Researcher: The target is a gamma-glutamylcyclotransferase AIG2-like domain-containing protein from Deferribacterales.

Target sequence: MIIFVYGTLMKGFSGHNEYLTGKEPEAKGYIKGELFHLPEGYPIAIENSVSEVYGEIYCVTEESLFRIREYEDIDEADPLYIEKAVKVYTDREVVQAAVFLASKRYEKQIREKGVPVLSGRWRDFIL

Starting nanobody: DVQLQASGGGSVQAGGSLRLSCVASQNIVSFQKLGWYRQVPGSQRERVALIVSRLLIYAGSVEGRFTISRDNAKNSIYLQMNNLKPEDSAVYYCRAGTLHKYWGQGTQVTVSS

Modeller: Every structure and effect on binding here comes from computation, not experiment.

Researcher: Numbering sequentially along each chain, does mutating the nanobody's valine 52 to alanine and serine 53 to glycine weaken or strengthen binding?

Modeller: It weakens predicted binding sharply. In CDR2, Val52 rests against target Tyr42 and Leu80, and Ser53 against target Leu38. With both trimmed, no reliable complex emerges, and I can't separate their effects.

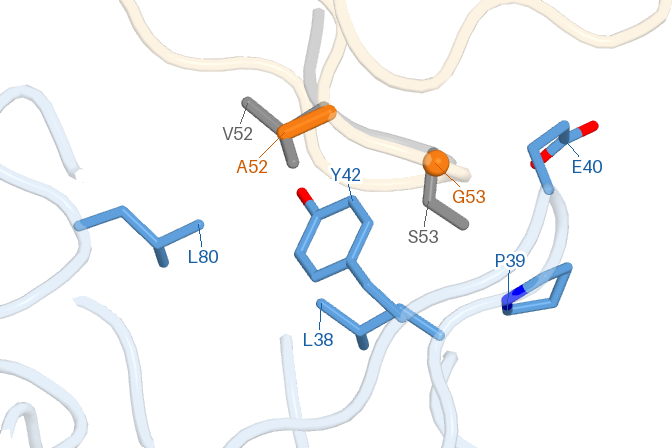
Valine 52 to alanine and serine 53 to glycine near target Leu38, Tyr42 and Leu80, with old side chains gray, new ones orange and target residues blue. Each close-up shows one of several predicted models, with close polar atoms joined by dashes; the text goes by what most predictions agree on, which may be fewer bonds.

Researcher: Does serine 53 to methionine with leucine 55 to tyrosine lose or gain affinity?

Modeller: It loses a great deal of predicted affinity. CDR2's Leu55 nestles among target Leu38, Leu80, Gln109, Ile110 and Lys113. Both replacements are bulkier and may crowd this patch, but the design's placement is too uncertain to tell.

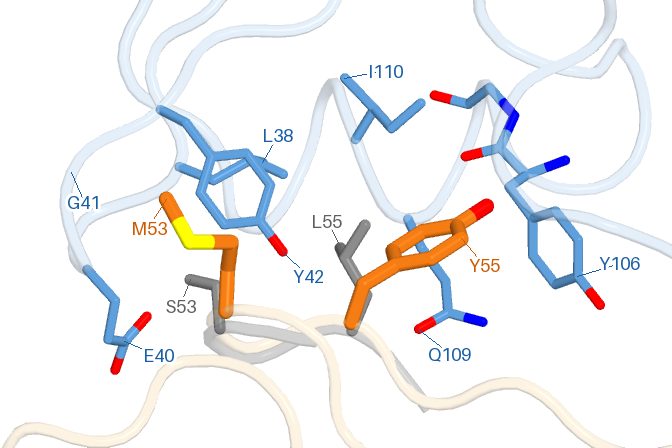
Serine 53 to methionine and leucine 55 to tyrosine, overlaid on the baseline pose near target Leu38, Tyr42 and Ile110.

Researcher: What happens to binding with lysine 33 to phenylalanine?

Modeller: It is predicted to fall steeply. Lys33, in CDR1, forms a salt bridge with target Asp73. An uncharged ring cannot replace that pairing, which may be why no dependable binding arrangement appears.

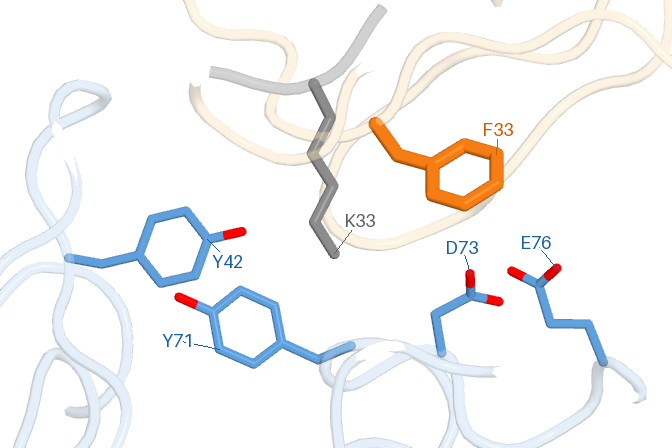
Lysine 33 to phenylalanine near target Tyr71, Asp73 and Glu76.

Researcher: Does glutamine 32 to arginine with glycine 97 to serine do anything to binding?

Modeller: Yes, it strengthens predicted binding, and this design becomes the baseline. CDR1's Gln32 lies against target Glu40 and Tyr42, hydrogen bonding to the Glu40 backbone. The longer arginine keeps Tyr42 and instead hydrogen bonds to target Ser14 and Tyr71. Nanobody Leu99 also picks up target Ser14, while nanobody Gly60 loses a backbone hydrogen bond to target Asp78. Position 97, in CDR3, makes no lasting contact either way, so arginine is the likelier contributor, though the mutations come together.

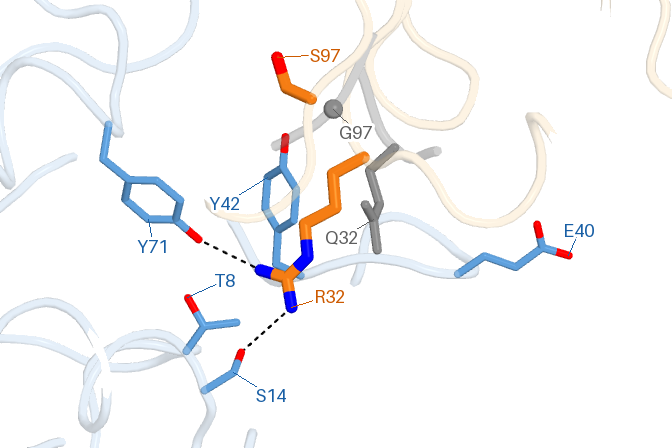
Glutamine 32 to arginine and glycine 97 to serine, with target Ser14, Glu40, Tyr42 and Tyr71.

Researcher: Explain whether leucine 55 to asparagine gains or loses affinity against that baseline.

Modeller: It loses heavily in the prediction, with no convincing complex. Asparagine is close to leucine in size but polar, so it probably suits the greasy surface of target Leu38, Leu80 and Ile110 poorly.

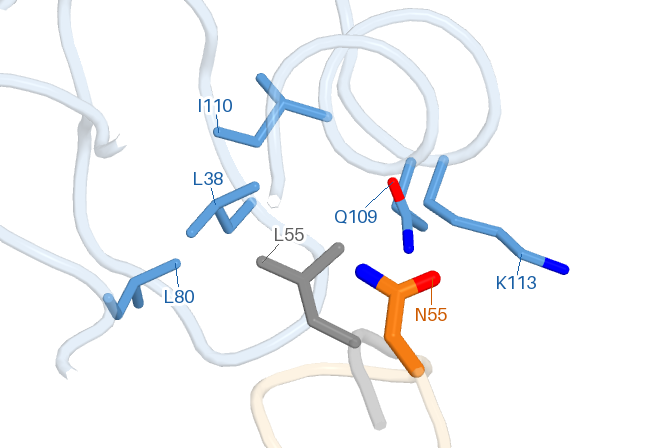
Leucine 55 to asparagine among target Leu38, Leu80 and Ile110.

Researcher: Is leucine 56 to aspartate with arginine 95 to asparagine expected to enhance or reduce affinity?

Modeller: It is expected to reduce it greatly. Position 56, in CDR2, keeps its backbone hydrogen bond to target Gln109. In CDR3, however, Asn95 replaces neither of Arg95's salt bridges to target Asp73 and Glu76. Framework Tyr37 also lets go of Glu76, and framework Arg47 loses its salt bridge there, although Gly60's bond returns. I suspect the weakened hold on this acidic loop, but the aspartate could contribute too.

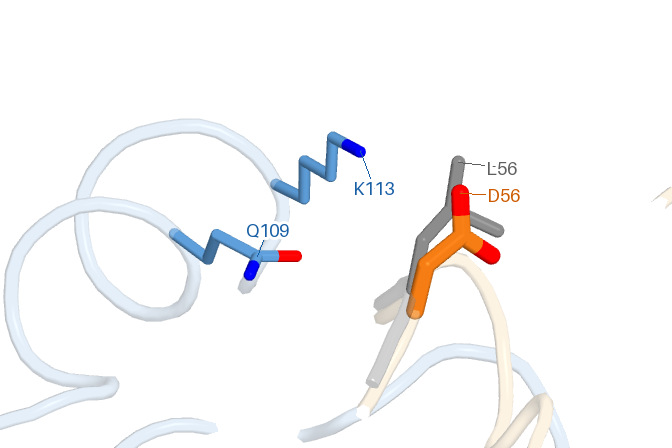
Leucine 56 to aspartate beside target Gln109 and Lys113.

Researcher: Does lysine 33 to valine weaken or strengthen binding?

Modeller: It weakens modelled binding severely, leaving no trustworthy pose. In this baseline, Lys33 reaches both target Asp73 and the backbone of target Tyr71. Valine is short and, like phenylalanine, has no charge or side-chain hydrogen bond donor to offer them.

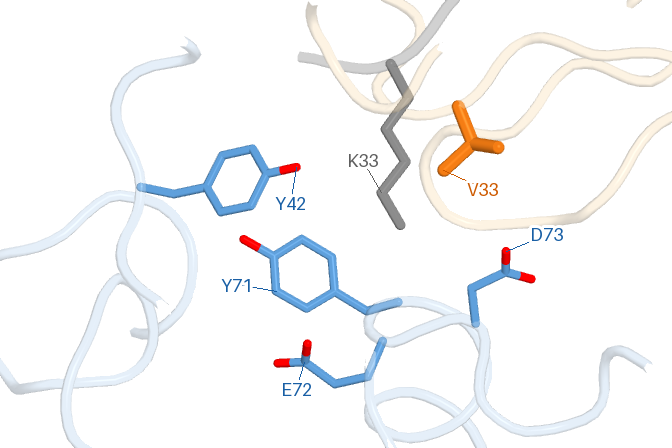
Lysine 33 to valine near target Tyr71 and Asp73.

Researcher: Does valine 52 to tryptophan lose or gain affinity?

Modeller: It loses predicted affinity. Tryptophan keeps target Tyr42 and Leu80, adds target Leu38, Ile44, Tyr81 and Ile110, and hydrogen bonds to Tyr42. Nanobody Arg47 and His100 gain contacts too. But nanobody Arg54 loses its backbone hydrogen bond to target Lys113, and Leu55 comes away from target Leu38. The large ring seems to make its contacts at its neighbours' expense.

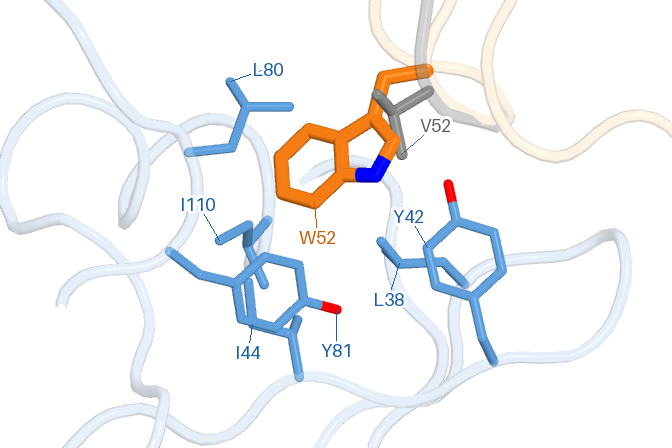
Valine 52 to tryptophan among target Leu38, Tyr42, Ile44, Leu80, Tyr81 and Ile110.

Researcher: What happens to binding with leucine 55 to aspartate?

Modeller: It is predicted to drop drastically, and the nanobody finds no settled position. Target Lys113 is nearby, but burying a carboxylate against target Leu38, Leu80 and Ile110 probably costs more than that attraction could repay.

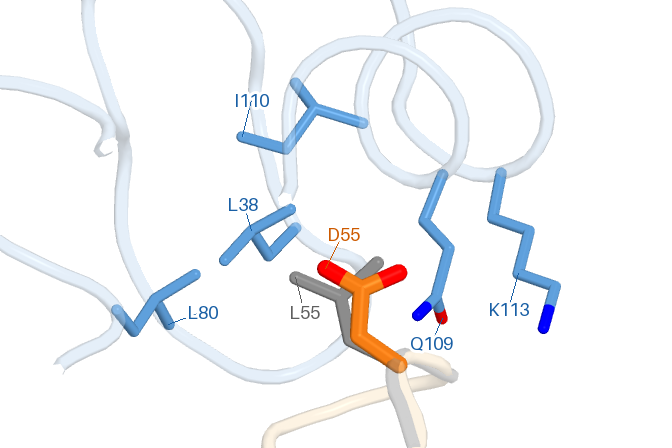
Leucine 55 to aspartate, overlaid on the baseline pose near target Leu38, Leu80, Ile110 and Lys113.

Researcher: Does arginine 54 to glutamate with histidine 100 to asparagine do anything to binding?

Modeller: Yes, it greatly weakens predicted binding. In CDR2, Glu54 still touches target Lys113 but gives up Arg54's backbone hydrogen bond to it and the packing against target Pro39. In CDR3, His100's faint contact with target Glu18 disappears, and Leu99 leaves target Ser14. Placing an acid beside a lysine yields no salt bridge here, though either mutation could cause the loss.

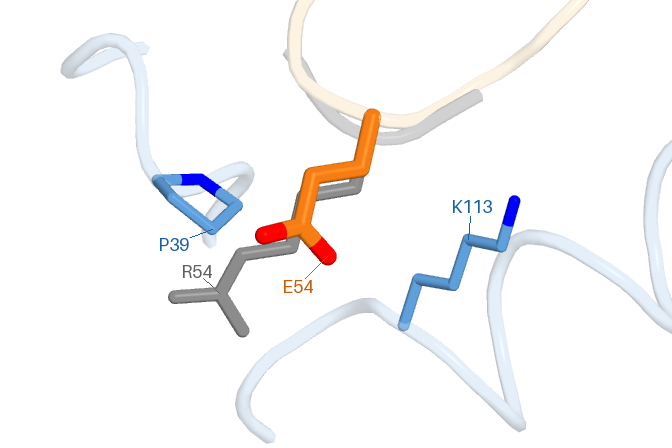
Arginine 54 to glutamate beside target Pro39 and Lys113.

Researcher: Explain whether isoleucine 57 to leucine gains or loses affinity.

Modeller: It gains predicted affinity and becomes the baseline. Both side chains sit in CDR2 against target Leu80 and Tyr106. Nearby, nanobody Arg47 swaps a hydrogen bond to the target's Ala77 backbone for one to Tyr106, while approaching the like-charged target Arg105. Leucine's branching may fit better, but these mixed changes don't clearly explain the gain.

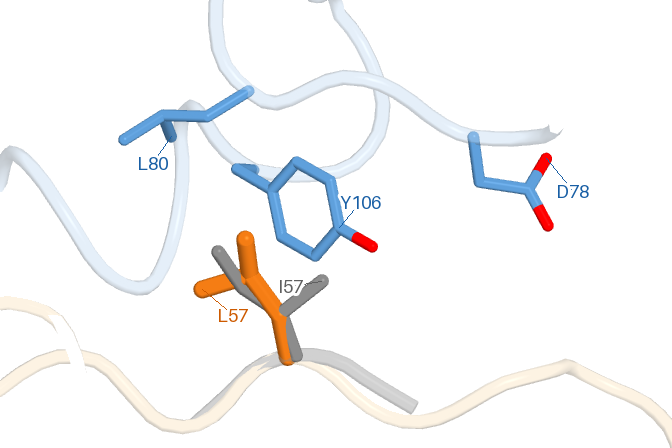
Isoleucine 57 to leucine beside target Asp78, Leu80 and Tyr106.

Researcher: Is serine 53 to glycine, by itself, expected to enhance or reduce affinity?

Modeller: It is expected to reduce it. Ser53 touches target Leu38 and, in this baseline, hydrogen bonds to the backbone of target Pro39. Glycine loses both and only grazes target Glu40. It may also make the loop floppier.

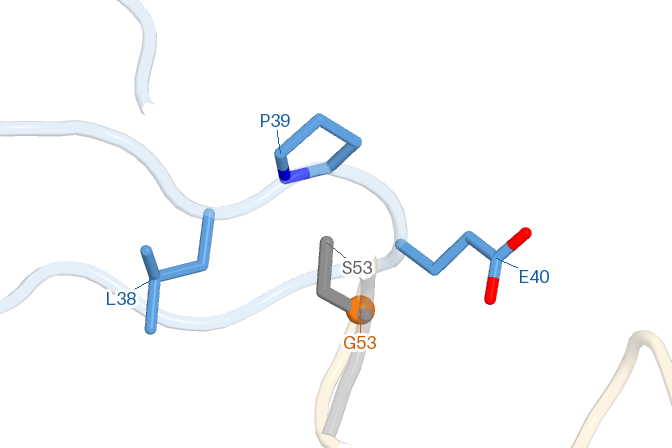
Serine 53 to glycine near target Leu38, Pro39 and Glu40.

Researcher: Does serine 53 to arginine weaken or strengthen binding?

Modeller: It weakens computed binding dramatically, with no credible docked arrangement. Serine's small hydroxyl fits close against target Leu38 and Pro39, where there is probably too little room for arginine.

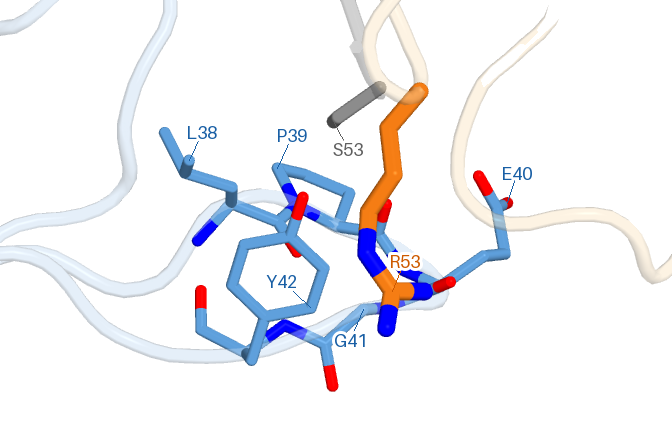
Serine 53 to arginine, overlaid on the baseline pose near target Leu38, Pro39 and Glu40.

Researcher: Does arginine 54 to valine lose or gain affinity?

Modeller: Neither, by the prediction, so the baseline keeps arginine. Valine preserves the packing against target Pro39 and Lys113 and the backbone hydrogen bond, although neighbouring Leu55 loses touch with Lys113. This suggests that position 54 contributes through packing and its backbone, with no need for positive charge.

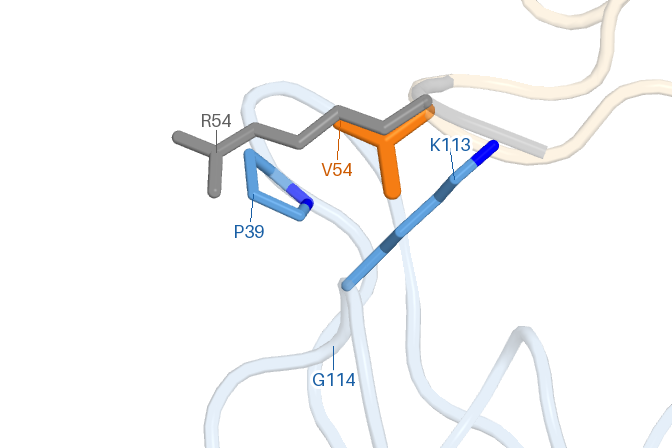
Arginine 54 to valine beside target Pro39 and Lys113.

Researcher: What happens to binding with leucine 57 to valine and threonine 98 to isoleucine?

Modeller: It is predicted to go down a long way. The shorter Val57 keeps target Tyr106 but no longer reaches target Leu80. Position 98, in CDR3, only brushes target Tyr71 either way. Hydrogen bonds also reshuffle: nanobody Arg32 and Arg47 lose theirs to target Tyr71 and Tyr106, respectively, while several form with the target elsewhere. The missing Leu80 contact is a plausible cause, but neither mutation is isolated.

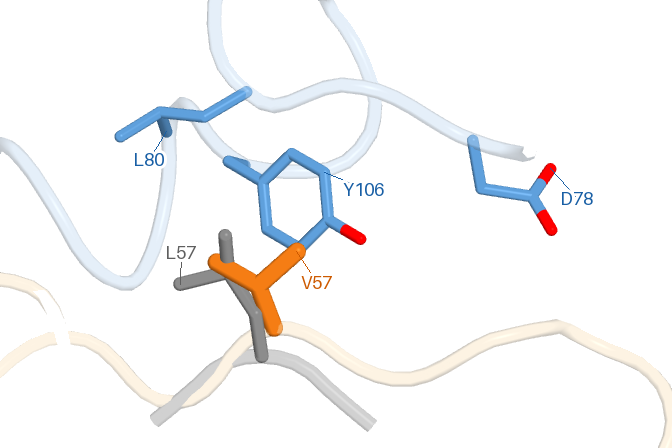
Leucine 57 to valine near target Leu80 and Tyr106.

Researcher: Does valine 52 to alanine, by itself, do anything to binding?

Modeller: Yes, it strengthens predicted binding, and the baseline now carries it. Alanine only skims target Tyr42 and Leu80, but nanobody Arg32 gains a backbone hydrogen bond with Tyr42, and Arg47 is no longer close to target Arg105. Leu99 does lose target Glu18. A smaller residue may let the surrounding loops settle, consistent with tryptophan's result. The earlier loss with alanine may therefore reflect Gly53, the combination or the different baseline.

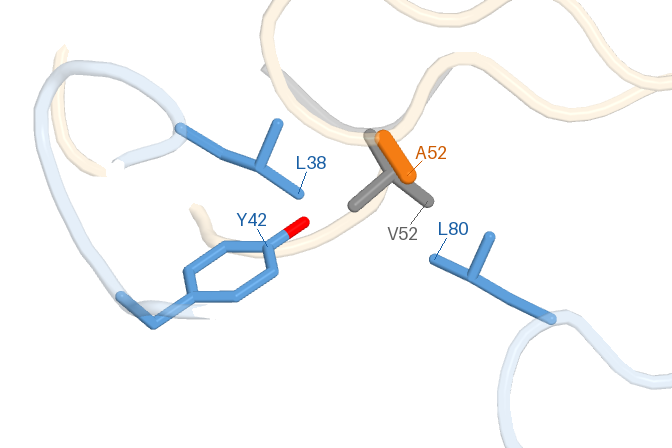
Valine 52 to alanine near target Leu38, Tyr42 and Leu80.

Researcher: Explain whether leucine 99 to valine gains or loses affinity.

Modeller: Neither; predicted affinity is conserved, and leucine stays. Valine retains this CDR3 position's packing against target Ser14 and Tyr71 and its backbone hydrogen bond to target Tyr19. It adds a contact with target Glu18, with no evident benefit.

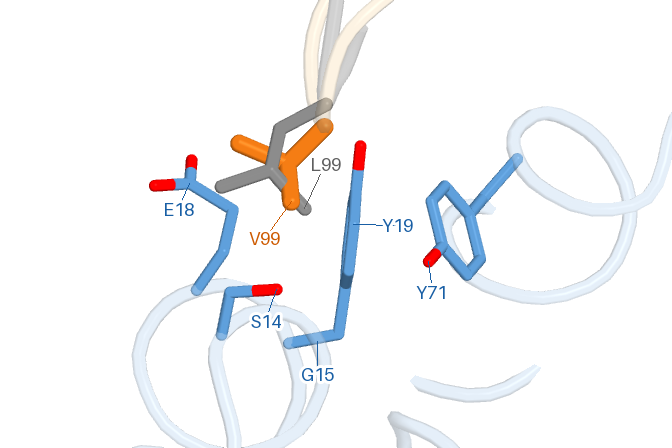
Leucine 99 to valine among target Ser14, Glu18, Tyr19 and Tyr71.

Researcher: Is lysine 33 to glutamine with tyrosine 58 to phenylalanine expected to enhance or reduce affinity?

Modeller: It is expected to reduce it. Gln33 gives up the salt bridge and only lightly touches target Tyr42, Asp73 and Leu80, although nanobody Arg32 gains a salt bridge to target Glu72. Position 58, in CDR2, makes no persistent contact with either ring. The lost charge is the likelier cause, given the other mutations at 33.

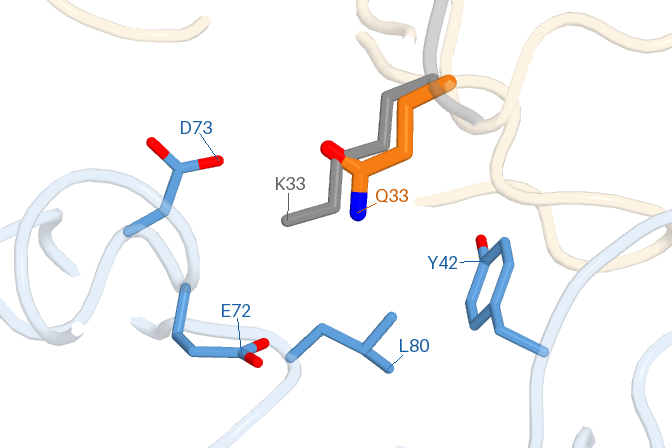
Lysine 33 to glutamine near target Tyr42, Asp73 and Leu80.

Researcher: Does arginine 32 to asparagine weaken or strengthen binding?

Modeller: It weakens predicted binding. Asparagine still lies against target Tyr42, but loses the backbone hydrogen bond there and all contact with target Tyr71. It seems too short to span both tyrosines.

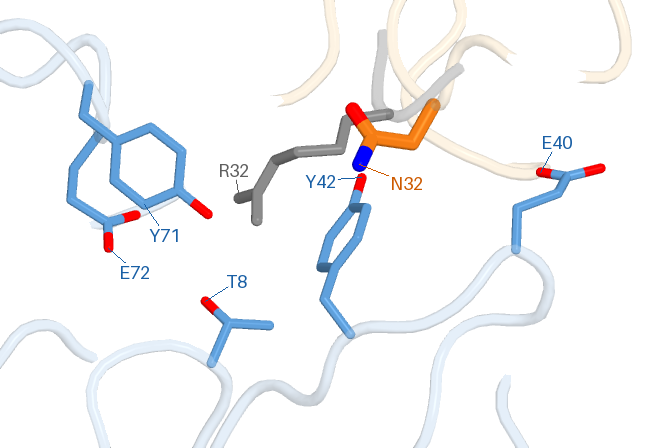
Arginine 32 to asparagine near target Tyr42 and Tyr71.

Researcher: Which design comes out best overall?

Modeller: The one combining glutamine 32 to arginine, valine 52 to alanine, isoleucine 57 to leucine and glycine 97 to serine. It is predicted to bind far better than the start, with a confidently modelled interface.

Final nanobody: DVQLQASGGGSVQAGGSLRLSCVASQNIVSFRKLGWYRQVPGSQRERVALIASRLLLYAGSVEGRFTISRDNAKNSIYLQMNNLKPEDSAVYYCRASTLHKYWGQGTQVTVSS

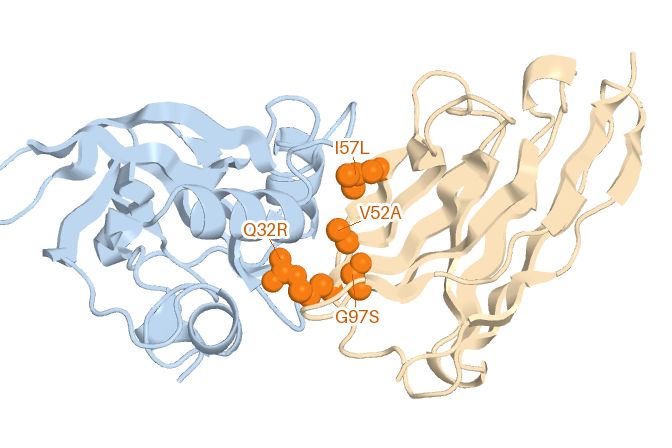
The final complex, with the target pale blue, the nanobody pale orange and side chains that differ from the start as orange spheres.

Researcher: What does this target want from a binder?

Modeller: The predictions favor hydrophobic packing from CDR2 alongside positive charge facing the target's acidic loop. Nanobody Leu55 covers target Leu38, Leu80 and Ile110, while Leu57 meets target Leu80 and Tyr106. Nanobody Lys33, Arg95 and Lys101 pair with target Asp73, and Arg47 and Arg95 with target Glu76, aided by nanobody Tyr37. Among those charges, only Lys33 is probed alone.

They also favor a long arginine at nanobody position 32 to span target Tyr42 and Tyr71, a small alanine at 52, and serine at 53 to bond with the target's backbone. Positions 54 and 99 tolerate valine. The changes to avoid are polar residues at 55, bulk at 52 or 53, glycine at 53, loss of charge at 33 and, less certainly, loss of Arg95 or shortening of Leu57. On this surface, fit appears to matter more than added contacts.